Student: The target is the molybdopterin synthase sulfur carrier subunit from a Planctomycetaceae bacterium.

Target sequence: MEKSQRQKSAMPTRLLWEPSNGEPVRSSWAMQITVKLMGFLKEKTPPGNTITLVDPTTVEELLNALDVPSELVQVTTINGSFEQDRSRQLADGDELSVIPPVGGG

Starting nanobody, numbered sequentially along the chain: QVQLQESGGGLVQAGGSLRLSCAASGTSETPNLMGWYRQAPGKEREFVATIGKRGGTSYADSVKGRFTISRDNAKNTVYLQMNSLKPEDTAVYYCAVLLIDYGNTAYWGQGTQVTVSS

Tutor: Every structure and binding outcome here is a computed prediction, not a measurement.

Student: The first variant has Arg54→Ser and Tyr102→Asp. Arg54, in CDR2, forms a salt bridge with target Asp67, while Tyr102, in CDR3, has no steady contact. What happens?

Tutor: It is predicted to bind more tightly and becomes the incumbent, the design to beat. Ser54 hydrogen-bonds to Asp67, and Asp102 stays unengaged. The salt bridge seems dispensable, though neither swap can be credited alone.

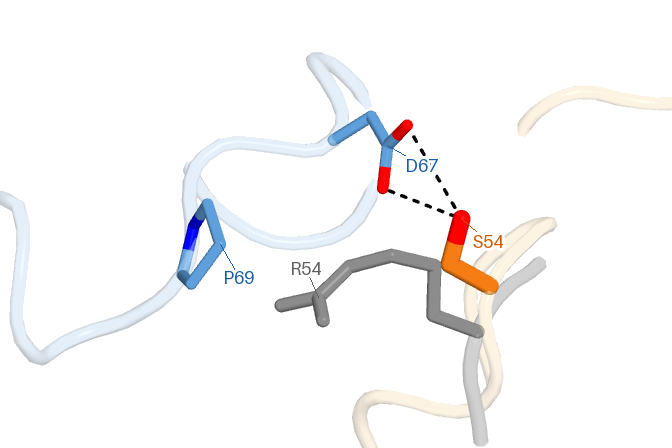
Arg54→Ser near target Asp67 and Pro69, with the old side chain gray, the new one orange and target residues blue. Throughout, dashed lines are the polar contacts of just the one model drawn; a bond that most other predictions lack is treated as absent in the text.

Student: What about Asn104→Ala in CDR3? The asparagine hydrogen-bonds to the backbone of target Thr50.

Tutor: Predicted affinity decreases, so the incumbent stays. No reliable pose emerges, perhaps because alanine's methyl group cannot make that bond.

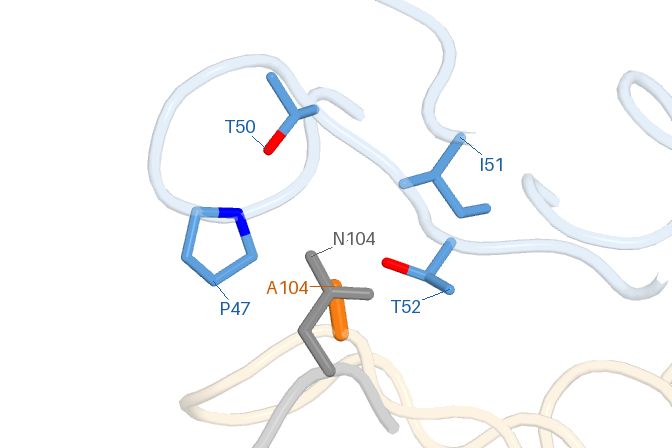
Asn104→Ala near target Pro47, Thr50, Ile51 and Thr52.

Student: Suppose Asn104→Gln comes with Leu33→Val, where the CDR1 leucine rests against target Asn64 and Ala65?

Tutor: The modelled interaction gets much weaker, and the placement is uncertain. Glutamine may overshoot the backbone, or valine may fall short of the helix.

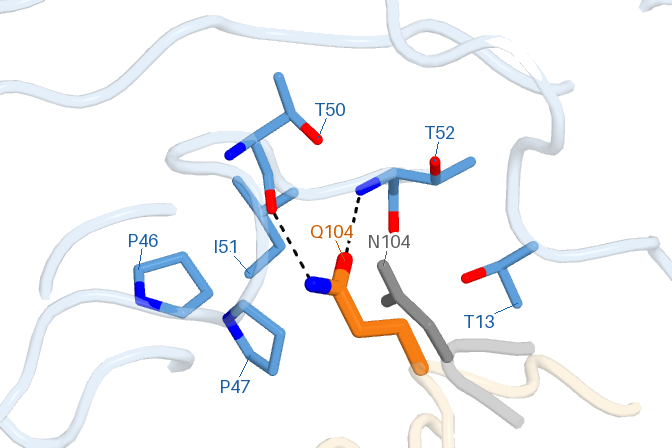
Asn104→Gln near target Pro47, Thr50 and Ile51.

Student: And Gly52→Lys with Ser54→Leu, both in CDR2? Gly52 grazes target Asn64, and Ser54 bonds to target Asp67.

Tutor: That pair is predicted to be very harmful, leaving no trustworthy pose. Lysine may crowd the helix, and leucine's side chain cannot hydrogen-bond.

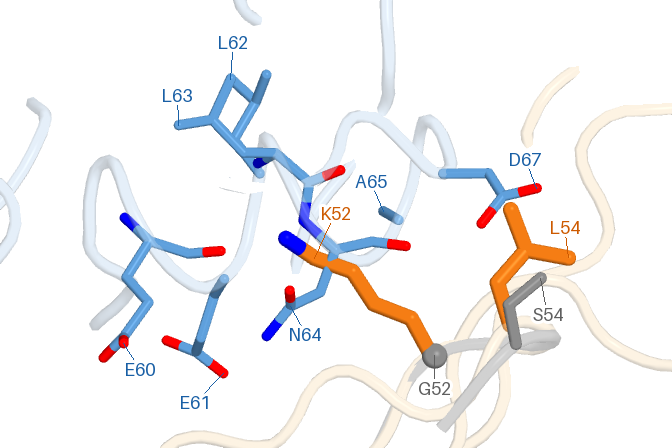
Gly52→Lys and Ser54→Leu, overlaid on the earlier pose near target Asn64 and Asp67.

Student: The binder's Thr50, in CDR2, touches and hydrogen-bonds to target Glu61. How does Thr50→Ser fare?

Tutor: Predicted affinity increases, making this the incumbent. Ser50 only brushes Glu61, so the contacts don't explain the gain.

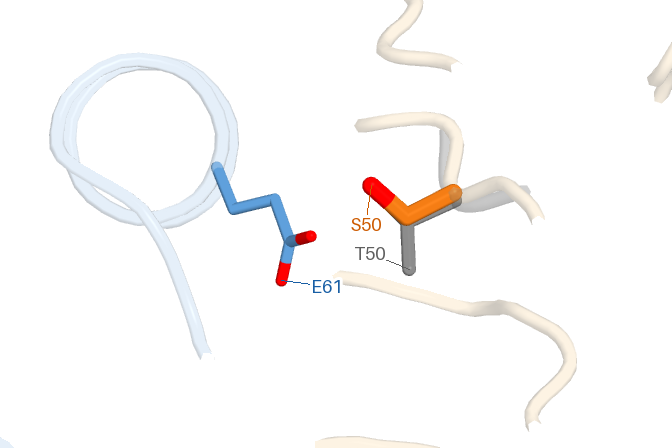
Thr50→Ser beside target Glu61.

Student: Next are Leu98→Thr and Ile100→Ser in CDR3. Both old residues lean on target Ile51.

Tutor: This variant is predicted to bind far more weakly, with no dependable pose. Shrinking both side chains probably removes too much nonpolar cover from Ile51.

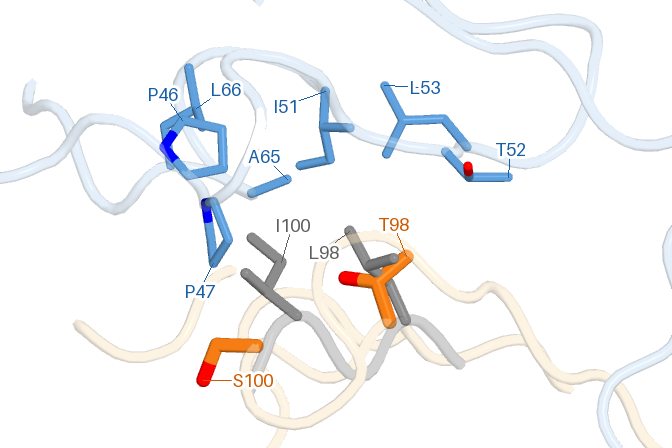
Leu98→Thr and Ile100→Ser near target Pro46, Ile51 and Leu53.

Student: What of Leu98→Trp, again at that Ile51 contact, with Ser58→Arg? Ser58, in CDR2, touches and hydrogen-bonds to target Glu60.

Tutor: The combination is computed to be highly unfavorable. Arg58 gains a salt bridge with target Glu61, and Trp98 lies against target Leu53 and Val54. But the old contacts go, as does framework Tyr37's hold on target Pro56. The extra bulk may disturb the fit.

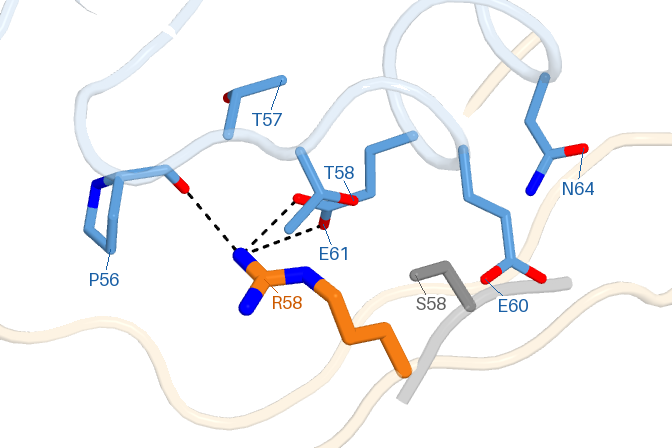
Ser58→Arg near target Thr58, Glu60 and Glu61.

Student: Asn32, in CDR1, only skims target Asn64 and Ala65. What does Asn32→Ile do?

Tutor: Predicted affinity decreases sharply, and no clear pose forms. Such faint contacts don't account for that, though a branched side chain might distort the loop.

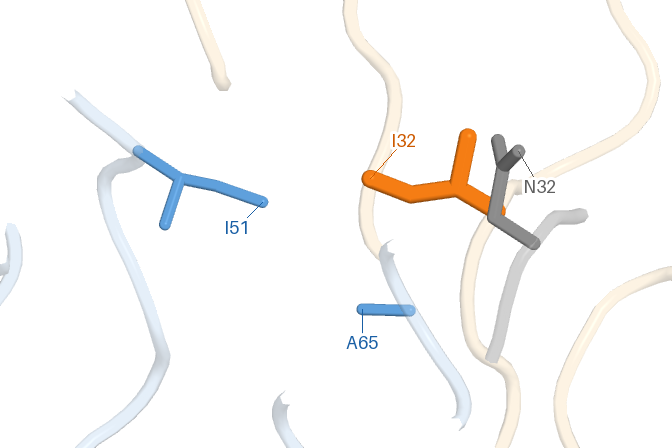
Asn32→Ile near target Ile51 and Ala65.

Student: How about Asn104→Leu with Ala106→Ile in CDR3? Asn104 bonds to target Thr50's backbone, and Ala106 shares a backbone hydrogen bond with target Val25.

Tutor: The modelled interaction gets far weaker, without a credible pose. Losing the asparagine again fits a need for its amide, but Ile106 could also be too large.

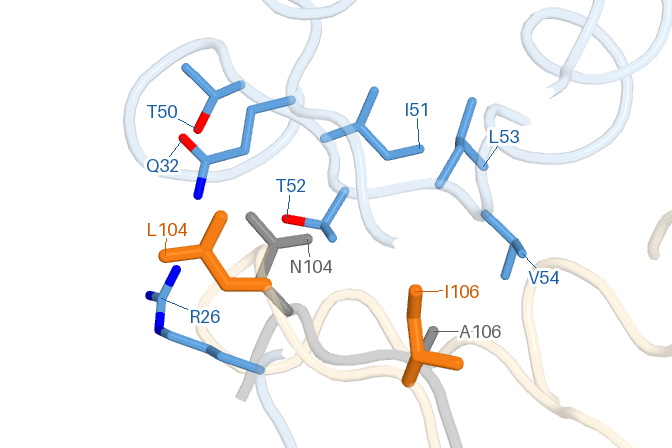
Asn104→Leu and Ala106→Ile near target Thr50, Thr52 and Leu53.

Student: And Leu98→Gln alone, replacing the leucine against target Ile51?

Tutor: It is predicted to be helpful and gives a new incumbent. Gln98 keeps the Ile51 contact, adds target Leu53 and hydrogen-bonds to the backbone of target Thr52. It probably has the length to cover the strand, with an amide to satisfy the exposed edge.

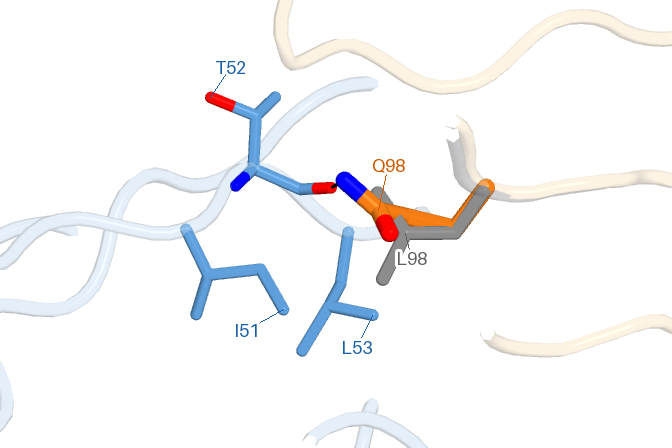
Leu98→Gln near target Ile51, Thr52 and Leu53, with the old binder overlaid on the new pose.

Student: Now Thr57→Leu in CDR2 and Leu99→Met in CDR3. The binder's Thr57 hardly meets target Glu60 and Asn64, and Leu99 has no lasting contact.

Tutor: The modelled interaction gets stronger, and both swaps enter the incumbent. The pose shifts and Leu57's backbone hydrogen-bonds to Asn64, while Met99 stays unengaged. Better seating may explain it, but either swap could be responsible.

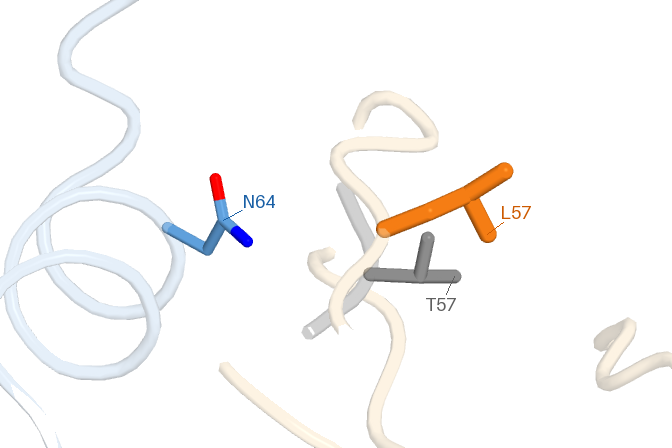
Thr57→Leu beside target Asn64.

Student: What about Leu33→Arg with Gly56→Asp? Leu33 covers target Asn64 and Ala65, and CDR2's Gly56 bonds to Asn64 through its backbone.

Tutor: They are predicted to be strongly harmful, and the pose is unresolved. Arginine may not fit, and aspartate adds negative charge near an acidic helix.

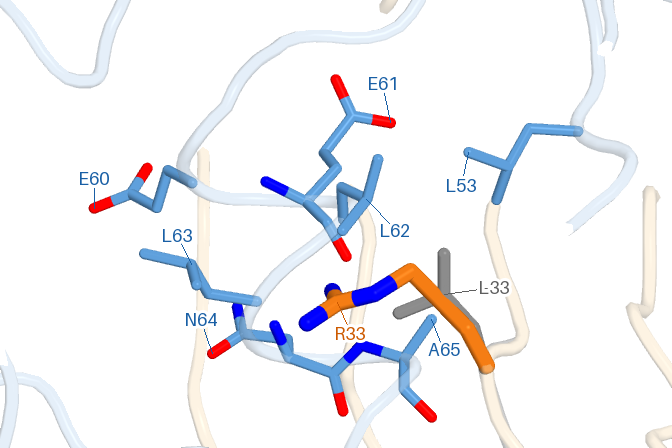
Leu33→Arg, overlaid on the earlier pose near target Glu61, Asn64 and Ala65.

Student: Take Ser58→Ile with Thr105→Asp. Ser58 bonds to target Glu60, and CDR3's Thr105 sits against target Thr52.

Tutor: Predicted affinity decreases greatly. In a shifted pose, Ile58 touches target Glu60 and Glu61 without hydrogen-bonding, Asp105 nearly leaves Thr52, and Leu57 loses its bond to target Asn64. A nonpolar group likely suits those carboxylates poorly.

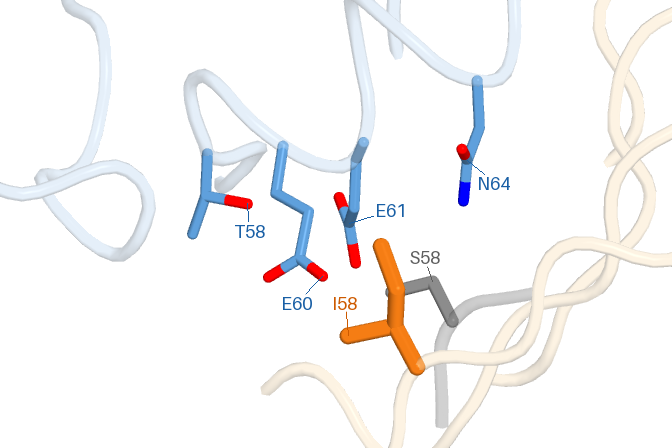
Ser58→Ile near target Glu60, Glu61 and Asn64.

Student: And Ser58→Leu with Thr105→Asp, altering those same contacts?

Tutor: That too is predicted to bind much more weakly. Leu58 meets both glutamates, Asp105 has no steady partner, and Leu57's bond is again lost. Since both variants carry Asp105, position 58 cannot be blamed alone.

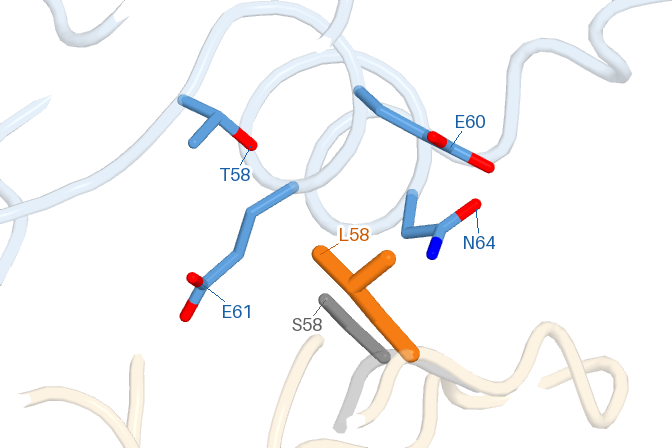
Ser58→Leu near target Glu60, Glu61 and Asn64.

Student: Leu57 bonds to target Asn64 through its backbone. What follows from Leu57→Lys?

Tutor: It is predicted to be harmless but no improvement, so Leu57 stays. Lys57 only grazes target Glu60 and Asn64, suggesting that neither leucine nor that bond is essential.

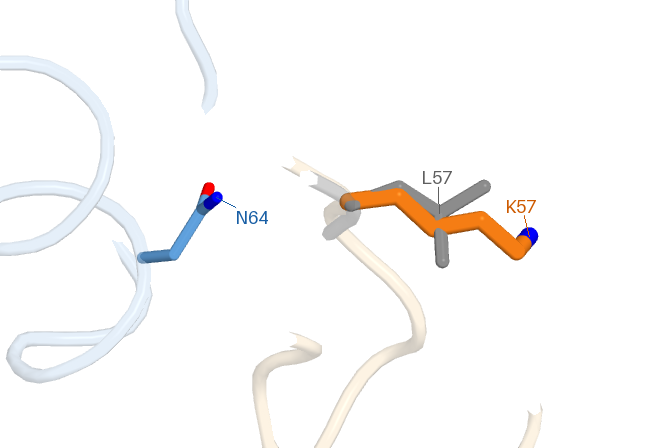
Leu57→Lys beside target Asn64.

Student: What about Ile100→Phe and Tyr107→Trp in CDR3? Ile100 nestles against target Pro46 and Ile51, while Tyr107 has no stable contact here.

Tutor: The pair is computed to be very unfavorable. Phe100 keeps both partners and Trp107 finds none, but the pose moves and Gln98 loses its bond to target Thr52. The larger rings may push the loop out of place.

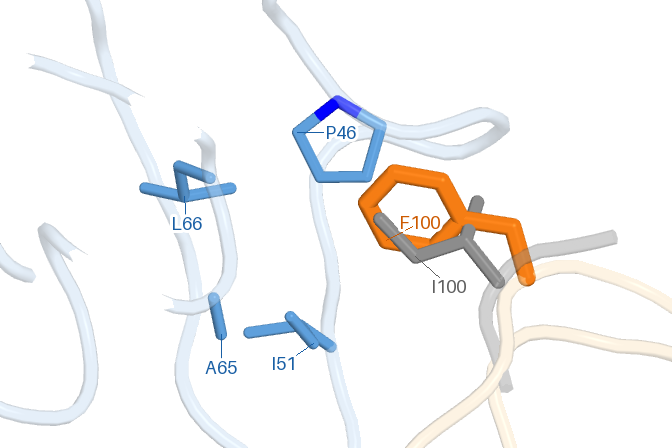
Ile100→Phe near target Pro46 and Ile51, with the old binder overlaid on the new pose.

Student: And Ser50→Asp with Leu57→Met? The binder's Ser50 brushes target Glu61, and Leu57 has its backbone bond to target Asn64.

Tutor: The modelled interaction gets much weaker, with no convincing pose. Since position 57 tolerates lysine, repulsion between Asp50 and Glu61 is the likelier cause, though unproven.

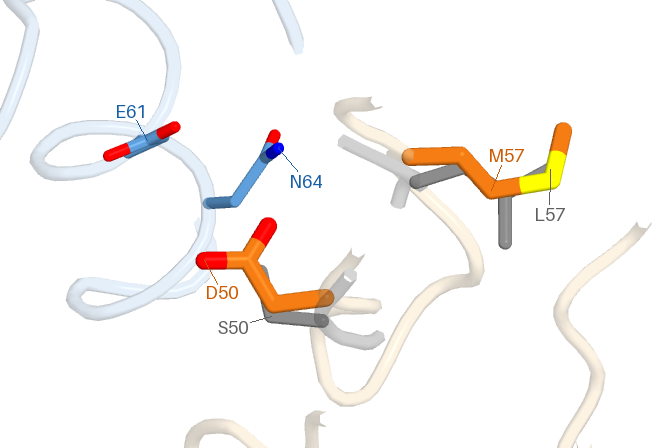
Ser50→Asp and Leu57→Met near target Glu61 and Asn64.

Student: How does Gly52→Phe do alone, given glycine's slight contact with target Asn64?

Tutor: Predicted affinity decreases steeply, and no reliable placement is found. Together with the Lys52 variant, this suggests little room against the helix.

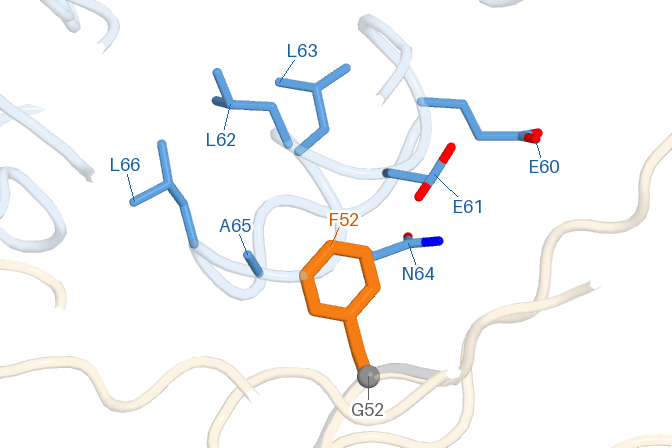
Gly52→Phe, overlaid on the earlier pose near target Glu61, Asn64 and Ala65.

Student: And Leu33→Asn, at the contact with target Asn64 and Ala65?

Tutor: It is predicted to bind far more weakly. Asn33 keeps Ala65 and hydrogen-bonds to target Glu61, but Asn64 is released and the pose shifts. The new bond apparently cannot replace leucine's nonpolar fit.

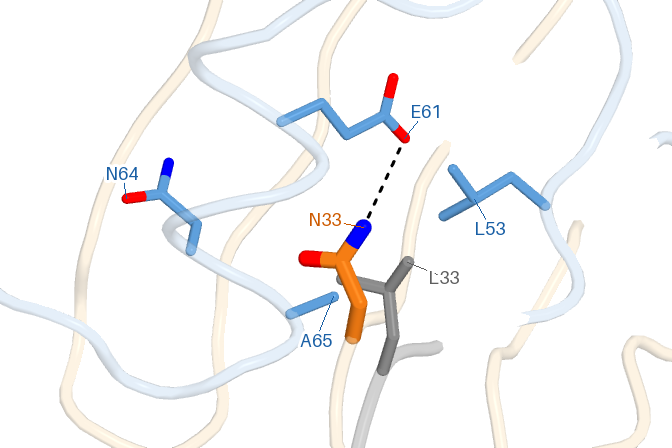
Leu33→Asn near target Glu61, Asn64 and Ala65.

Student: Which design is best overall?

Tutor: The one carrying Thr50→Ser, Arg54→Ser, Thr57→Leu, Leu98→Gln, Leu99→Met and Tyr102→Asp. It is predicted to bind far more tightly than the start, with a confidently modelled interface.

Final sequence: QVQLQESGGGLVQAGGSLRLSCAASGTSETPNLMGWYRQAPGKEREFVASIGKSGGLSYADSVKGRFTISRDNAKNTVYLQMNSLKPEDTAVYYCAVQMIDDGNTAYWGQGTQVTVSS

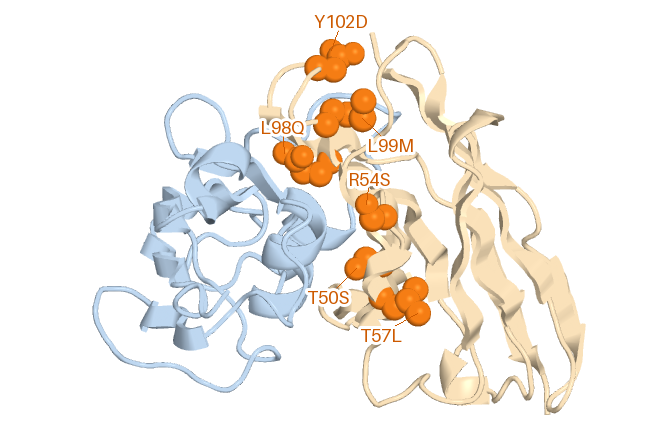
The final complex, with the target pale blue, the binder pale orange and side chains that differ from the start as orange spheres.

Student: So what does this target want from a binder?

Tutor: Along the target's Thr50 to Val54 strand, the predictions favor amides at binder positions 98 and 104 to bond with backbone, and a medium-sized nonpolar residue, Ile100, against target Pro46 and Ile51.

At the target's acidic helix, they favor the binder's Leu33 over Asn64 and Ala65, glycine at 52 and serine at 50. The best design also keeps Gly56 and uses serines at 54 and 58 to bond with target Asp67 and Glu60, while position 57 accepts leucine or lysine. Framework Tyr37, Arg45, Phe47, Tyr94 and Trp108, never varied, cover target Trp29, Val54, Pro56 and Glu61.

The predictions argue against bulk at binder position 52, isoleucine at 32, asparagine at 33 and losing Asn104. Paired swaps also caution, less firmly, against large side chains at 58, aromatics at 98 or 100, and aspartate at 50, 56 or 105.